# Shaping a nanobody against PilT

Our target was the twitching motility protein PilT from Oscillospiraceae, possibly just one domain of it: MLQLIAGSKGTGKTKKIVGQAKAAVSQTDGKVAFIEKGAELTYDLPHDVRLFNTDDYDIGGAEAFYGFLAGIAASDYDVKHIFVDSVVKIVGDNTALVTEFVEKVDRLARKQEIEIVMTLSRDASEFSENINRFIVTNLA

We began with this nanobody, numbered sequentially along the chain: QVQLVESGGGLVQPRGSLRLSCAASGFTSSIFLMSWYRQAPGKEREMVSTIFPSFGGTNYSDSVKGRFTISRDNAKNTVYLHMNSLKPEDTAVYYCNADYRYGSPWGQGTQVTVSS

Predicted complex (target, then binder):
């Protein structure tokens, strides 16, 4: 299933999602993928977390990134956790497109039985109920 | 009303042990993350340990790894911090924090003092 960590820039979202990735690796015998735009987290994650930089594959926009997530799930059934830091940097900041995207990702996550967690660099008050229902915490 | 209540702090000898408890009540949605933080005089509040209740995953700061164990009793909405091999540098106020849908409340803290 899909879970969102919301909050304005500088509220500690990246630290929280990195912590969750570390906890997942230590708890599960499944594989853990972590996706970011850029190479900011190379030294912040354990080696057994598969780190993806979307810039290495020229991935941008909601459709391309959805296909990338689906490709990870299809290629390796042992992937149990996918983490995405700063999803707006990858898919853009259009609220309608982000809403449609998170709904598709939740369906993918449920169908493939993968736990997917993403950070949104916006406060929860900036989103409609269609996104807010996925928010597990709103950092301030 | 949301409430976190810490207990179990006190004065302890070096290499001693303590168990801290944090009881959560009044939460209207599932708690995403329960954490222990600490703040020593003149220092910033720092993460000690976290637990993700949905899958039981835990994380520890490097300074406490191997000495402290976090656990949760989901039926009681309580987390524990089992602190072993205590050192003077562990002296701090220990705070419980919970992340849930509507915020990230803190407890009032419990003092742990390890004599030098």
């Amino acid at each position: 299933m899909l879970q969102l960590i919301a909050g304005s820039k500088g509220t500690g979202k990246t630290k929280k999602i990195v912590g969750q990735a570390k906890a997942a690796v230590s708890q599960t015998d499944g594989k853990v993928a972590f996706i970011e735009k850029g190479a900011e987290l190379t030294y912040d994650l354990p080696h057994d977390v598969r780190l993806f930089n979307t810039d290495d594959y020229d991935i941008g926009g909601a459709e391309a990134f959805y296909g990338f997530l689906a490709g990870i799930a299809a290629s390796d059934y042992d992937v149990k956790h996918i983490f995405v830091d700063s999803v707006v940097k990858i898919v853009g900041d259009n609220t309608a497109l982000v809403t449609e995207f998170v709904e598709k990702v939740d369906r993918l996550a449920r169908k493939q039985e993968i736990e997917i967690v993403m950070t949104l660099s916006r406060d929860a008050s900036e989103f409609s109920e269609n996104i807010n229902r996925f928010i597990v915490t709103n950092l301030a | 009303q949301v409430q976190l209540v810490e207990s179990g702090g006190g004065l302890v000898q070096p290499r001693g042990s303590l168990r801290l408890s944090c009881a959560a009540s009044g939460f209207t949605s599932s708690i995403f993350l329960m954490s222990w933080y600490r703040q020593a005089p003149g220092k910033e509040r720092e993460m000690v340990s976290t637990i993700f209740p949905s899958f039981g995953g835990t994380n520890y700061s490097d300074s406490v790894k191997g000495r402290f164990t976090i656990s949760r009793d989901n039926a009681k909405n309580t987390v524990y911090l089992h602190m072993n091999s205590l050192k003077p540098e562990d002296t701090a106020v220990y705070y419980c924090n919970a992340d849930y849908r509507y915020g990230s409340p803190w407890g009032q803290g419990t003092q742990v003092t390890v004599s030098s």

Every structure and binding effect here was computed rather than measured.

## Round 1: P53I

The P53I variant's predicted affinity fell sharply, and the starting design stayed. This CDR2 proline had no stable contact with the target, yet the mutant could not be placed reliably. The contacts offered no explanation.

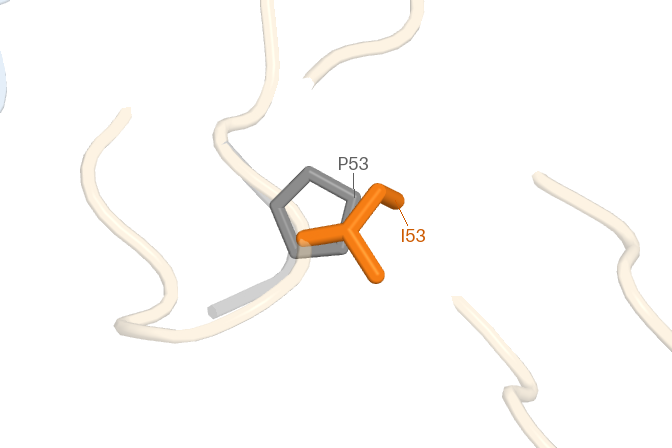
P53I overlaid on the earlier pose, with no target residue near enough to draw (in close-ups, old side chains are gray, new ones orange and target residues blue). The close-ups each come from a single predicted structure, whose polar contacts are dashed; the discussion ignores those that don't recur across predictions.

## Round 2: G57L/R101K

With G57L/R101K, modelled binding was enhanced, and this became the working design. In CDR2, glycine had only grazed target A23 and Q27, while leucine lay against both and A24, plausibly covering a small hydrophobic patch. In CDR3, lysine kept arginine's hydrogen bond to the target's N132 backbone and lost the one to I135. Its main chain now bonded to N138 as well as V136.

Nearby, binder F55 left target Q20 and A23 for E115, and the backbone of binder T58 bonded to target Q27. We could not credit either mutation alone.

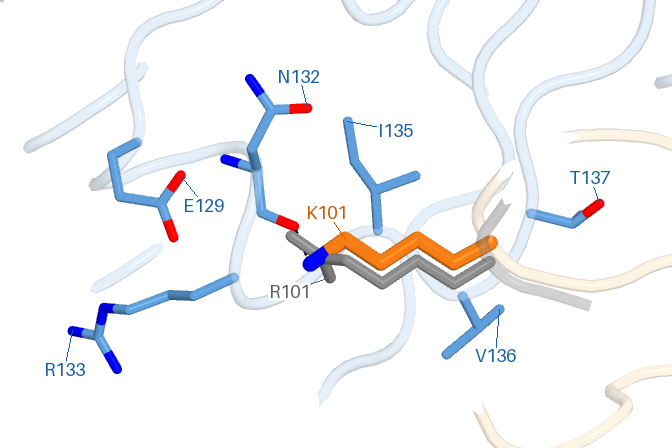
R101K beside target N132, I135 and V136.

## Round 3: G56L/L57P

G56L/L57P was predicted to weaken binding greatly, so we dropped it. Binder G56 had skimmed target Q27, and L57 had covered A23, A24 and Q27, but now no credible complex emerged. Replacing a flexible glycine and putting a rigid proline beside it may have distorted CDR2.

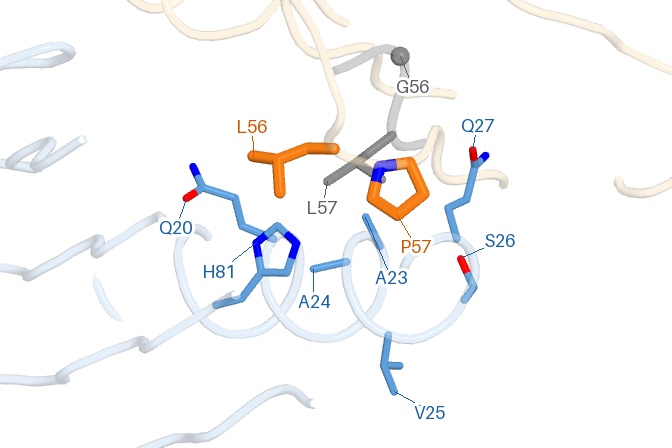
G56L/L57P near target A23, A24 and Q27.

## Round 4: G56I/L57V

For G56I/L57V, the prediction was a large loss, and we kept the working design. Again the binding mode was uncertain. Both new side chains branch close to the backbone, which may suit this turn poorly, and valine has less reach than leucine toward target A23 and A24.

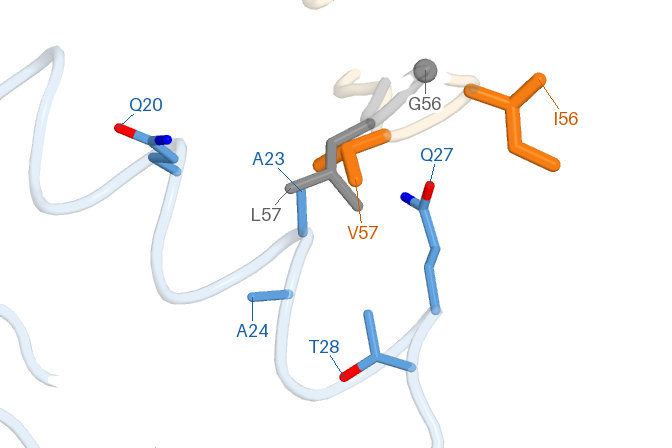
G56I/L57V overlaid on the earlier pose, near target A23, A24 and Q27.

## Round 5: L57F/D99E

The L57F/D99E variant's computed affinity decreased steeply, and it was set aside with no dependable pose. Binder D99, in CDR3, had formed a salt bridge with target K16 and touched L139. Glutamate kept the charge but added length, while phenylalanine brought a rigid ring to the alanine patch. Either could have spoiled the fit.

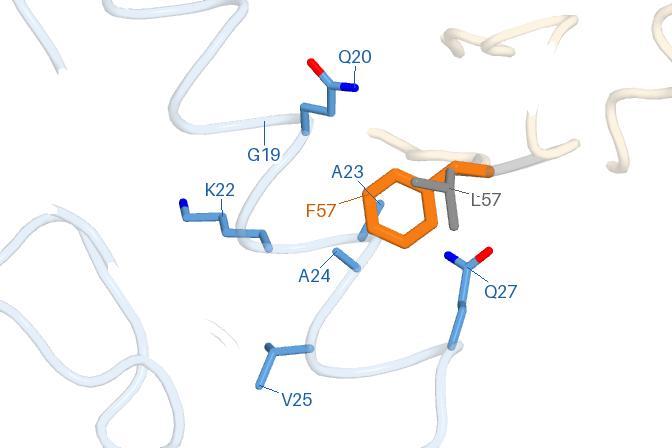
L57F overlaid on the earlier pose, near target A23, A24 and Q27.

## Round 6: F32Q/F52N

In the F32Q/F52N mutant, predicted binding was greatly diminished, so neither mutation stayed. F32 in CDR1 had nestled among target I5, Q20, V136 and T137, and F52 in CDR2 had rested on G19 and Q20. With two polar amides in their place, no convincing complex formed, probably because too much hydrophobic packing was gone.

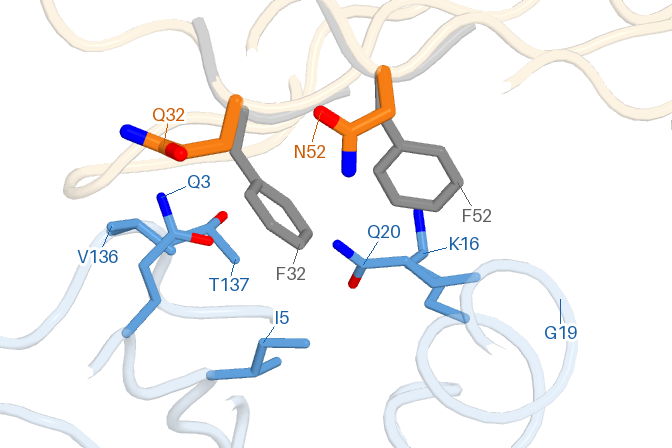
F32Q/F52N overlaid on the earlier pose, among target I5, G19, Q20, V136 and T137.

## Round 7: L57G/T58H

L57G/T58H weakened binding in the model and was not kept. Back at glycine, binder position 57 only brushed target A23 and Q27, and H58 lacked threonine's backbone hydrogen bond to Q27. Binder F52 and F55 picked up contacts along this helix, apparently without making up the difference. That fitted a useful role for leucine, though it did not isolate one.

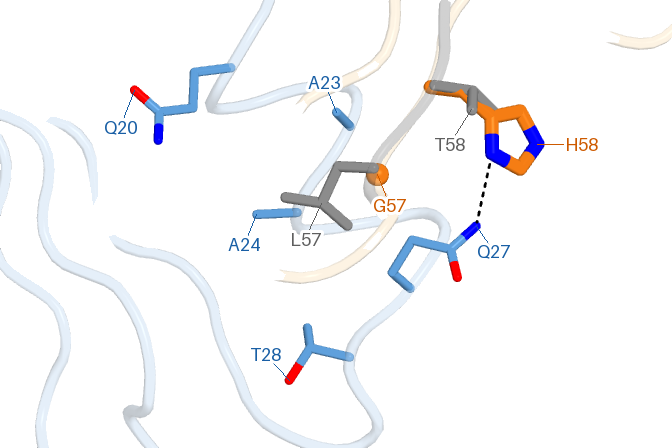
L57G/T58H beside target A23, A24 and Q27.

## Round 8: F32W

The computed verdict on F32W was a heavy loss, and phenylalanine stayed. The mutant had no trustworthy pose. Since tryptophan is also aromatic, I took this to suggest that the site between target I5, Q20, V136 and T137 had little room for a larger ring.

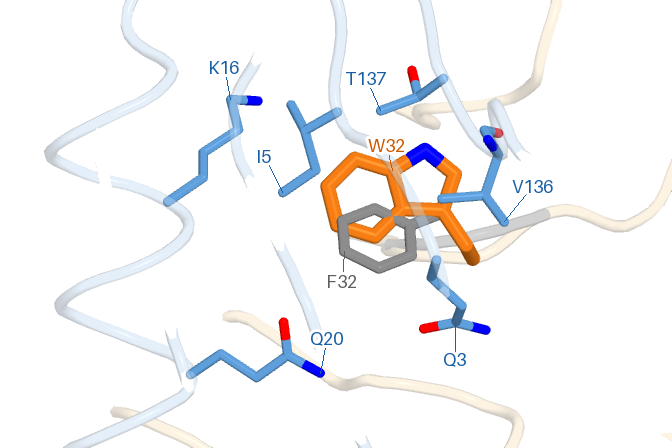
F32W overlaid on the earlier pose, among target I5, Q20, V136 and T137.

## Round 9: L33A

The L33A variant's predicted affinity increased, making it the working design. The CDR1 leucine had pressed against target K16, which alanine hardly reached. Binder F52 now met that lysine instead, and binder T58 gained another hydrogen bond to target Q27. Binder D99 lost its packing against K16 but kept the salt bridge. Trimming the leucine may have let its neighbours settle more comfortably around the lysine.

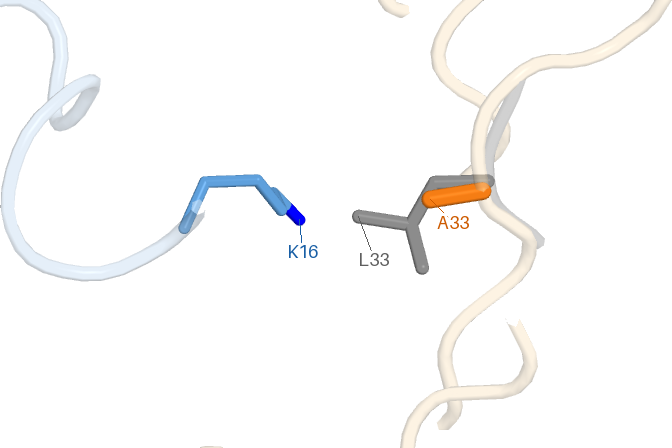
L33A next to target K16.

## Round 10: F32Y/G103D

With F32Y/G103D, expected binding was much diminished, and we discarded the pair. Tyrosine kept the contacts of binder F32 and even added a hydrogen bond to target Q20. In CDR3, aspartate lost glycine's faint contact with target T137 and N138. Those small differences did not explain so large a drop, although burying a hydroxyl or losing glycine's flexibility could have been costly.

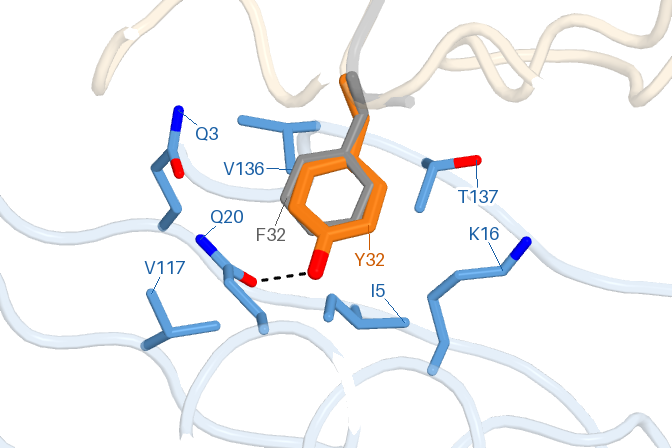
F32Y among target I5, Q20, V136 and T137.

## Round 11: F52W/D99I

F52W/D99I was predicted to weaken binding severely and went no further. Binder F52 and D99 had both engaged target K16, one by packing and the other by charge, and the mutant could not be positioned with confidence. Isoleucine cannot form that salt bridge, and tryptophan may have crowded the helix around target Q20.

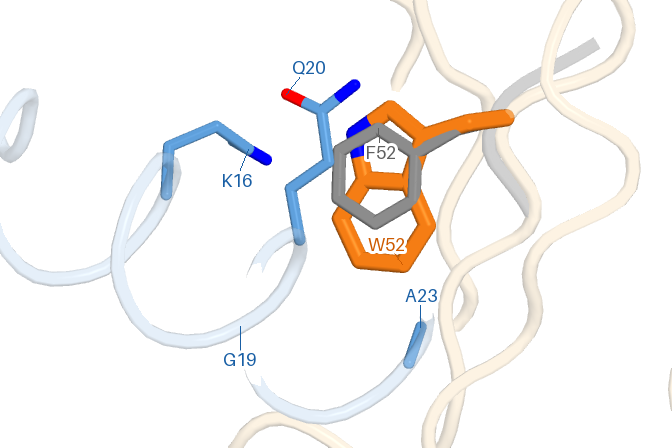
F52W overlaid on the earlier pose, near target K16, G19 and Q20.

## Round 12: F52I

For F52I alone, the prediction was a large loss, so we retained phenylalanine. Isoleucine still touched target Q20 but no longer K16. Binder F32 also slipped off target T137, and binder T58 lost a hydrogen bond to Q27. Being hydrophobic was apparently not enough here, and the flat ring may have helped seat the neighbouring loops.

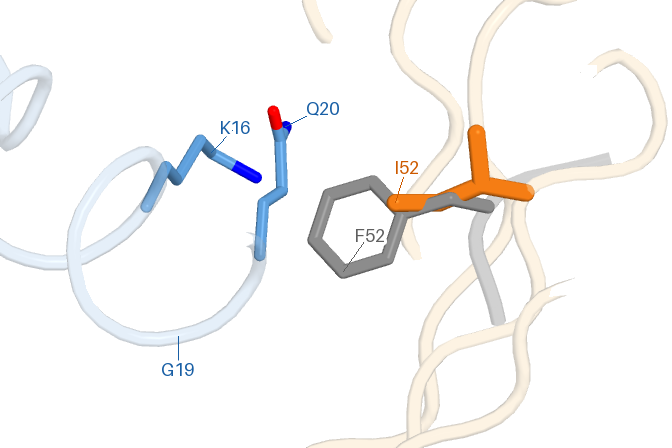
F52I facing target K16, G19 and Q20.

## Round 13: S35F/S104F

The S35F/S104F variant's modelled affinity dropped a long way, and both serines stayed. Binder S35 had lain just within reach of target K16, and S104 of T137 and L139. Phenylalanines there gave no reliable complex, so those light contacts may not have marked cavities waiting to be filled.

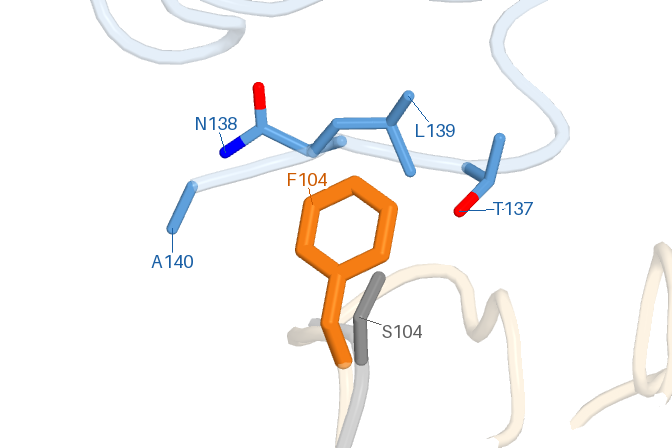
S104F overlaid on the earlier pose, beside target T137, N138 and L139.

## Round 14: S35W/N59S

In the S35W/N59S mutant, predicted binding was diminished, and we left it behind. Tryptophan made real contact with target K16, and binder N97 gained a hydrogen bond to that lysine. In CDR2, S59 touched target A23 where asparagine had touched G19. However, binder F52 lost target K16, F32 lost T137 and D99 lost L139. The new contacts seemed to come at the expense of better ones.

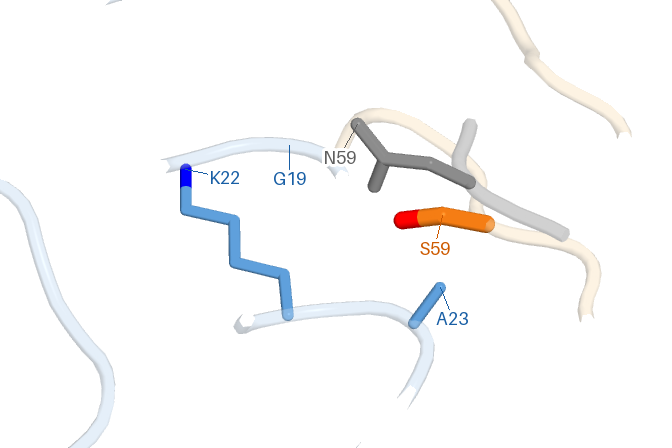
N59S near target G19, K22 and A23.

## Round 15: T58S

T58S had essentially no effect on computed binding, and the working design was unchanged. Serine kept the backbone hydrogen bond to target Q27 but lost threonine's additional one, suggesting that the side-chain bond mattered little.

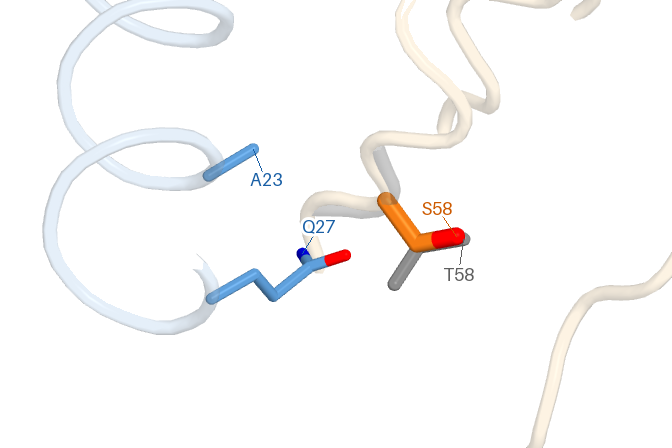
T58S beside target A23 and Q27.

## Round 16: F55M

The predicted result of F55M was a gain, and we carried it forward. The binder's phenylalanine had leaned on target E115, while methionine reached both E115 and H81. A flexible chain may have followed these strand residues better than a rigid ring. Binder K101 also gained a hydrogen bond to the target's I135 backbone, while binder L57 lost touch with Q27.

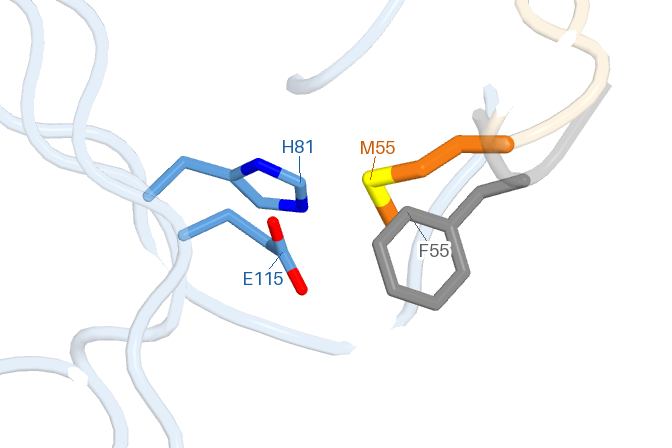
F55M against target H81 and E115.

## Round 17: P53I/T58Q

The P53I/T58Q variant's predicted affinity rose, giving a new working design. Binder I53, like proline, made no lasting target contact, and Q58 kept only the backbone hydrogen bond to target Q27. Binder S54 gained a hydrogen bond to target Q3, while M55 left H81, so CDR2 may have shifted. Remember that P53I alone had fared very badly in the starting design. Its effect seemed to depend on context, whether T58Q or the earlier mutations.

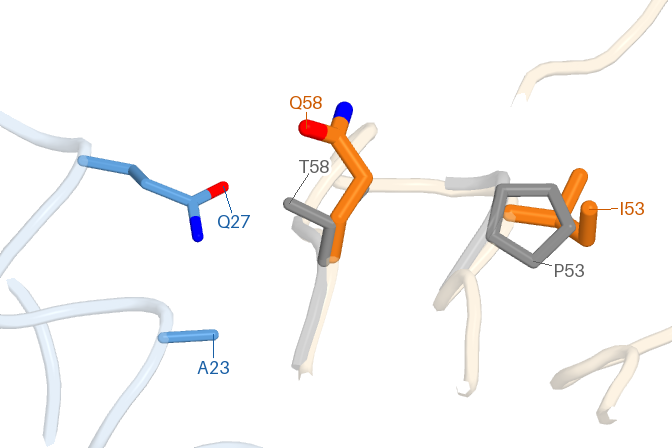
P53I/T58Q with target A23 and Q27.

## Round 18: Y102N/S104I

With Y102N/S104I, modelled binding was strongly diminished, and the pair was rejected. Binder Y102 had only skirted target N138, and S104 had lightly met T137, N138 and L139, yet the mutant had no clear binding mode. Such weak contacts explained little, though the shape of CDR3 may have suffered.

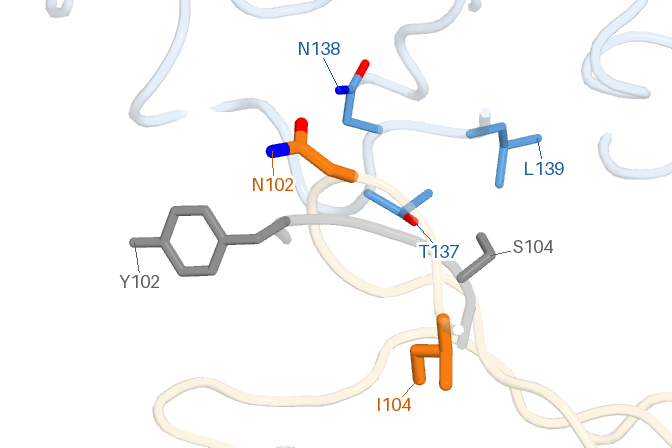
Y102N/S104I overlaid on the earlier pose, near target T137, N138 and L139.

## What this target wants from a binder

The best design came from round 17 and carried L33A/P53I/F55M/G57L/T58Q/R101K: QVQLVESGGGLVQPRGSLRLSCAASGFTSSIFAMSWYRQAPGKEREMVSTIFISMGLQNYSDSVKGRFTISRDNAKNTVYLHMNSLKPEDTAVYYCNADYKYGSPWGQGTQVTVSS

It was predicted to bind far better than the start, with a confidently modelled interface.

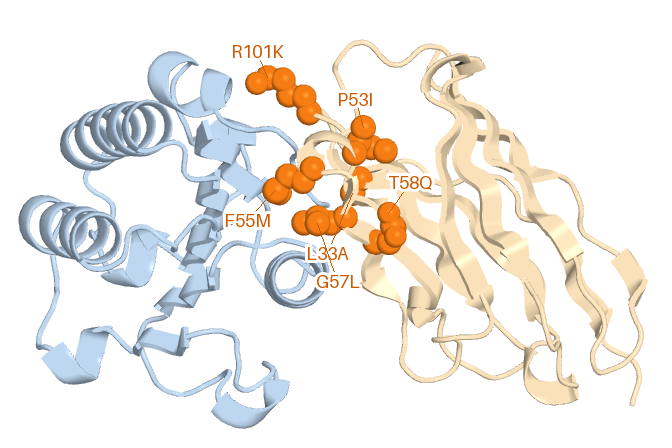
The final complex, with the target pale blue, the binder pale orange and side chains that differ from the start as orange spheres.

The predictions favored two binder phenylalanines at the centre: F32 against target I5, Q20, V136 and T137, and F52 against K16, G19 and Q20. Around target K16, they favored a small residue at binder position 33 and the salt bridge from D99, although that aspartate was never changed alone.

In CDR2, the preferred design put a flexible methionine at 55 against target Q20 and E115, and a leucine at 57 over A23 and A24. Binder S54 bonded to target Q3, and position 58 held Q27 through its backbone, with some freedom of side chain. CDR3 relied heavily on main-chain hydrogen bonds, from Y100 to target T137 and from K101 to V136 and N138, while the lysine's side chain reached the target backbone at N132 and I135.

The predictions argued against replacing either phenylalanine, even with another hydrophobic residue. Variants that replaced binder G56 or added bulk at S35 or S104 also did poorly, though always with a second mutation present. Overall, the models favored a close fit over extra contacts, and each mutation had to be judged alongside its neighbours.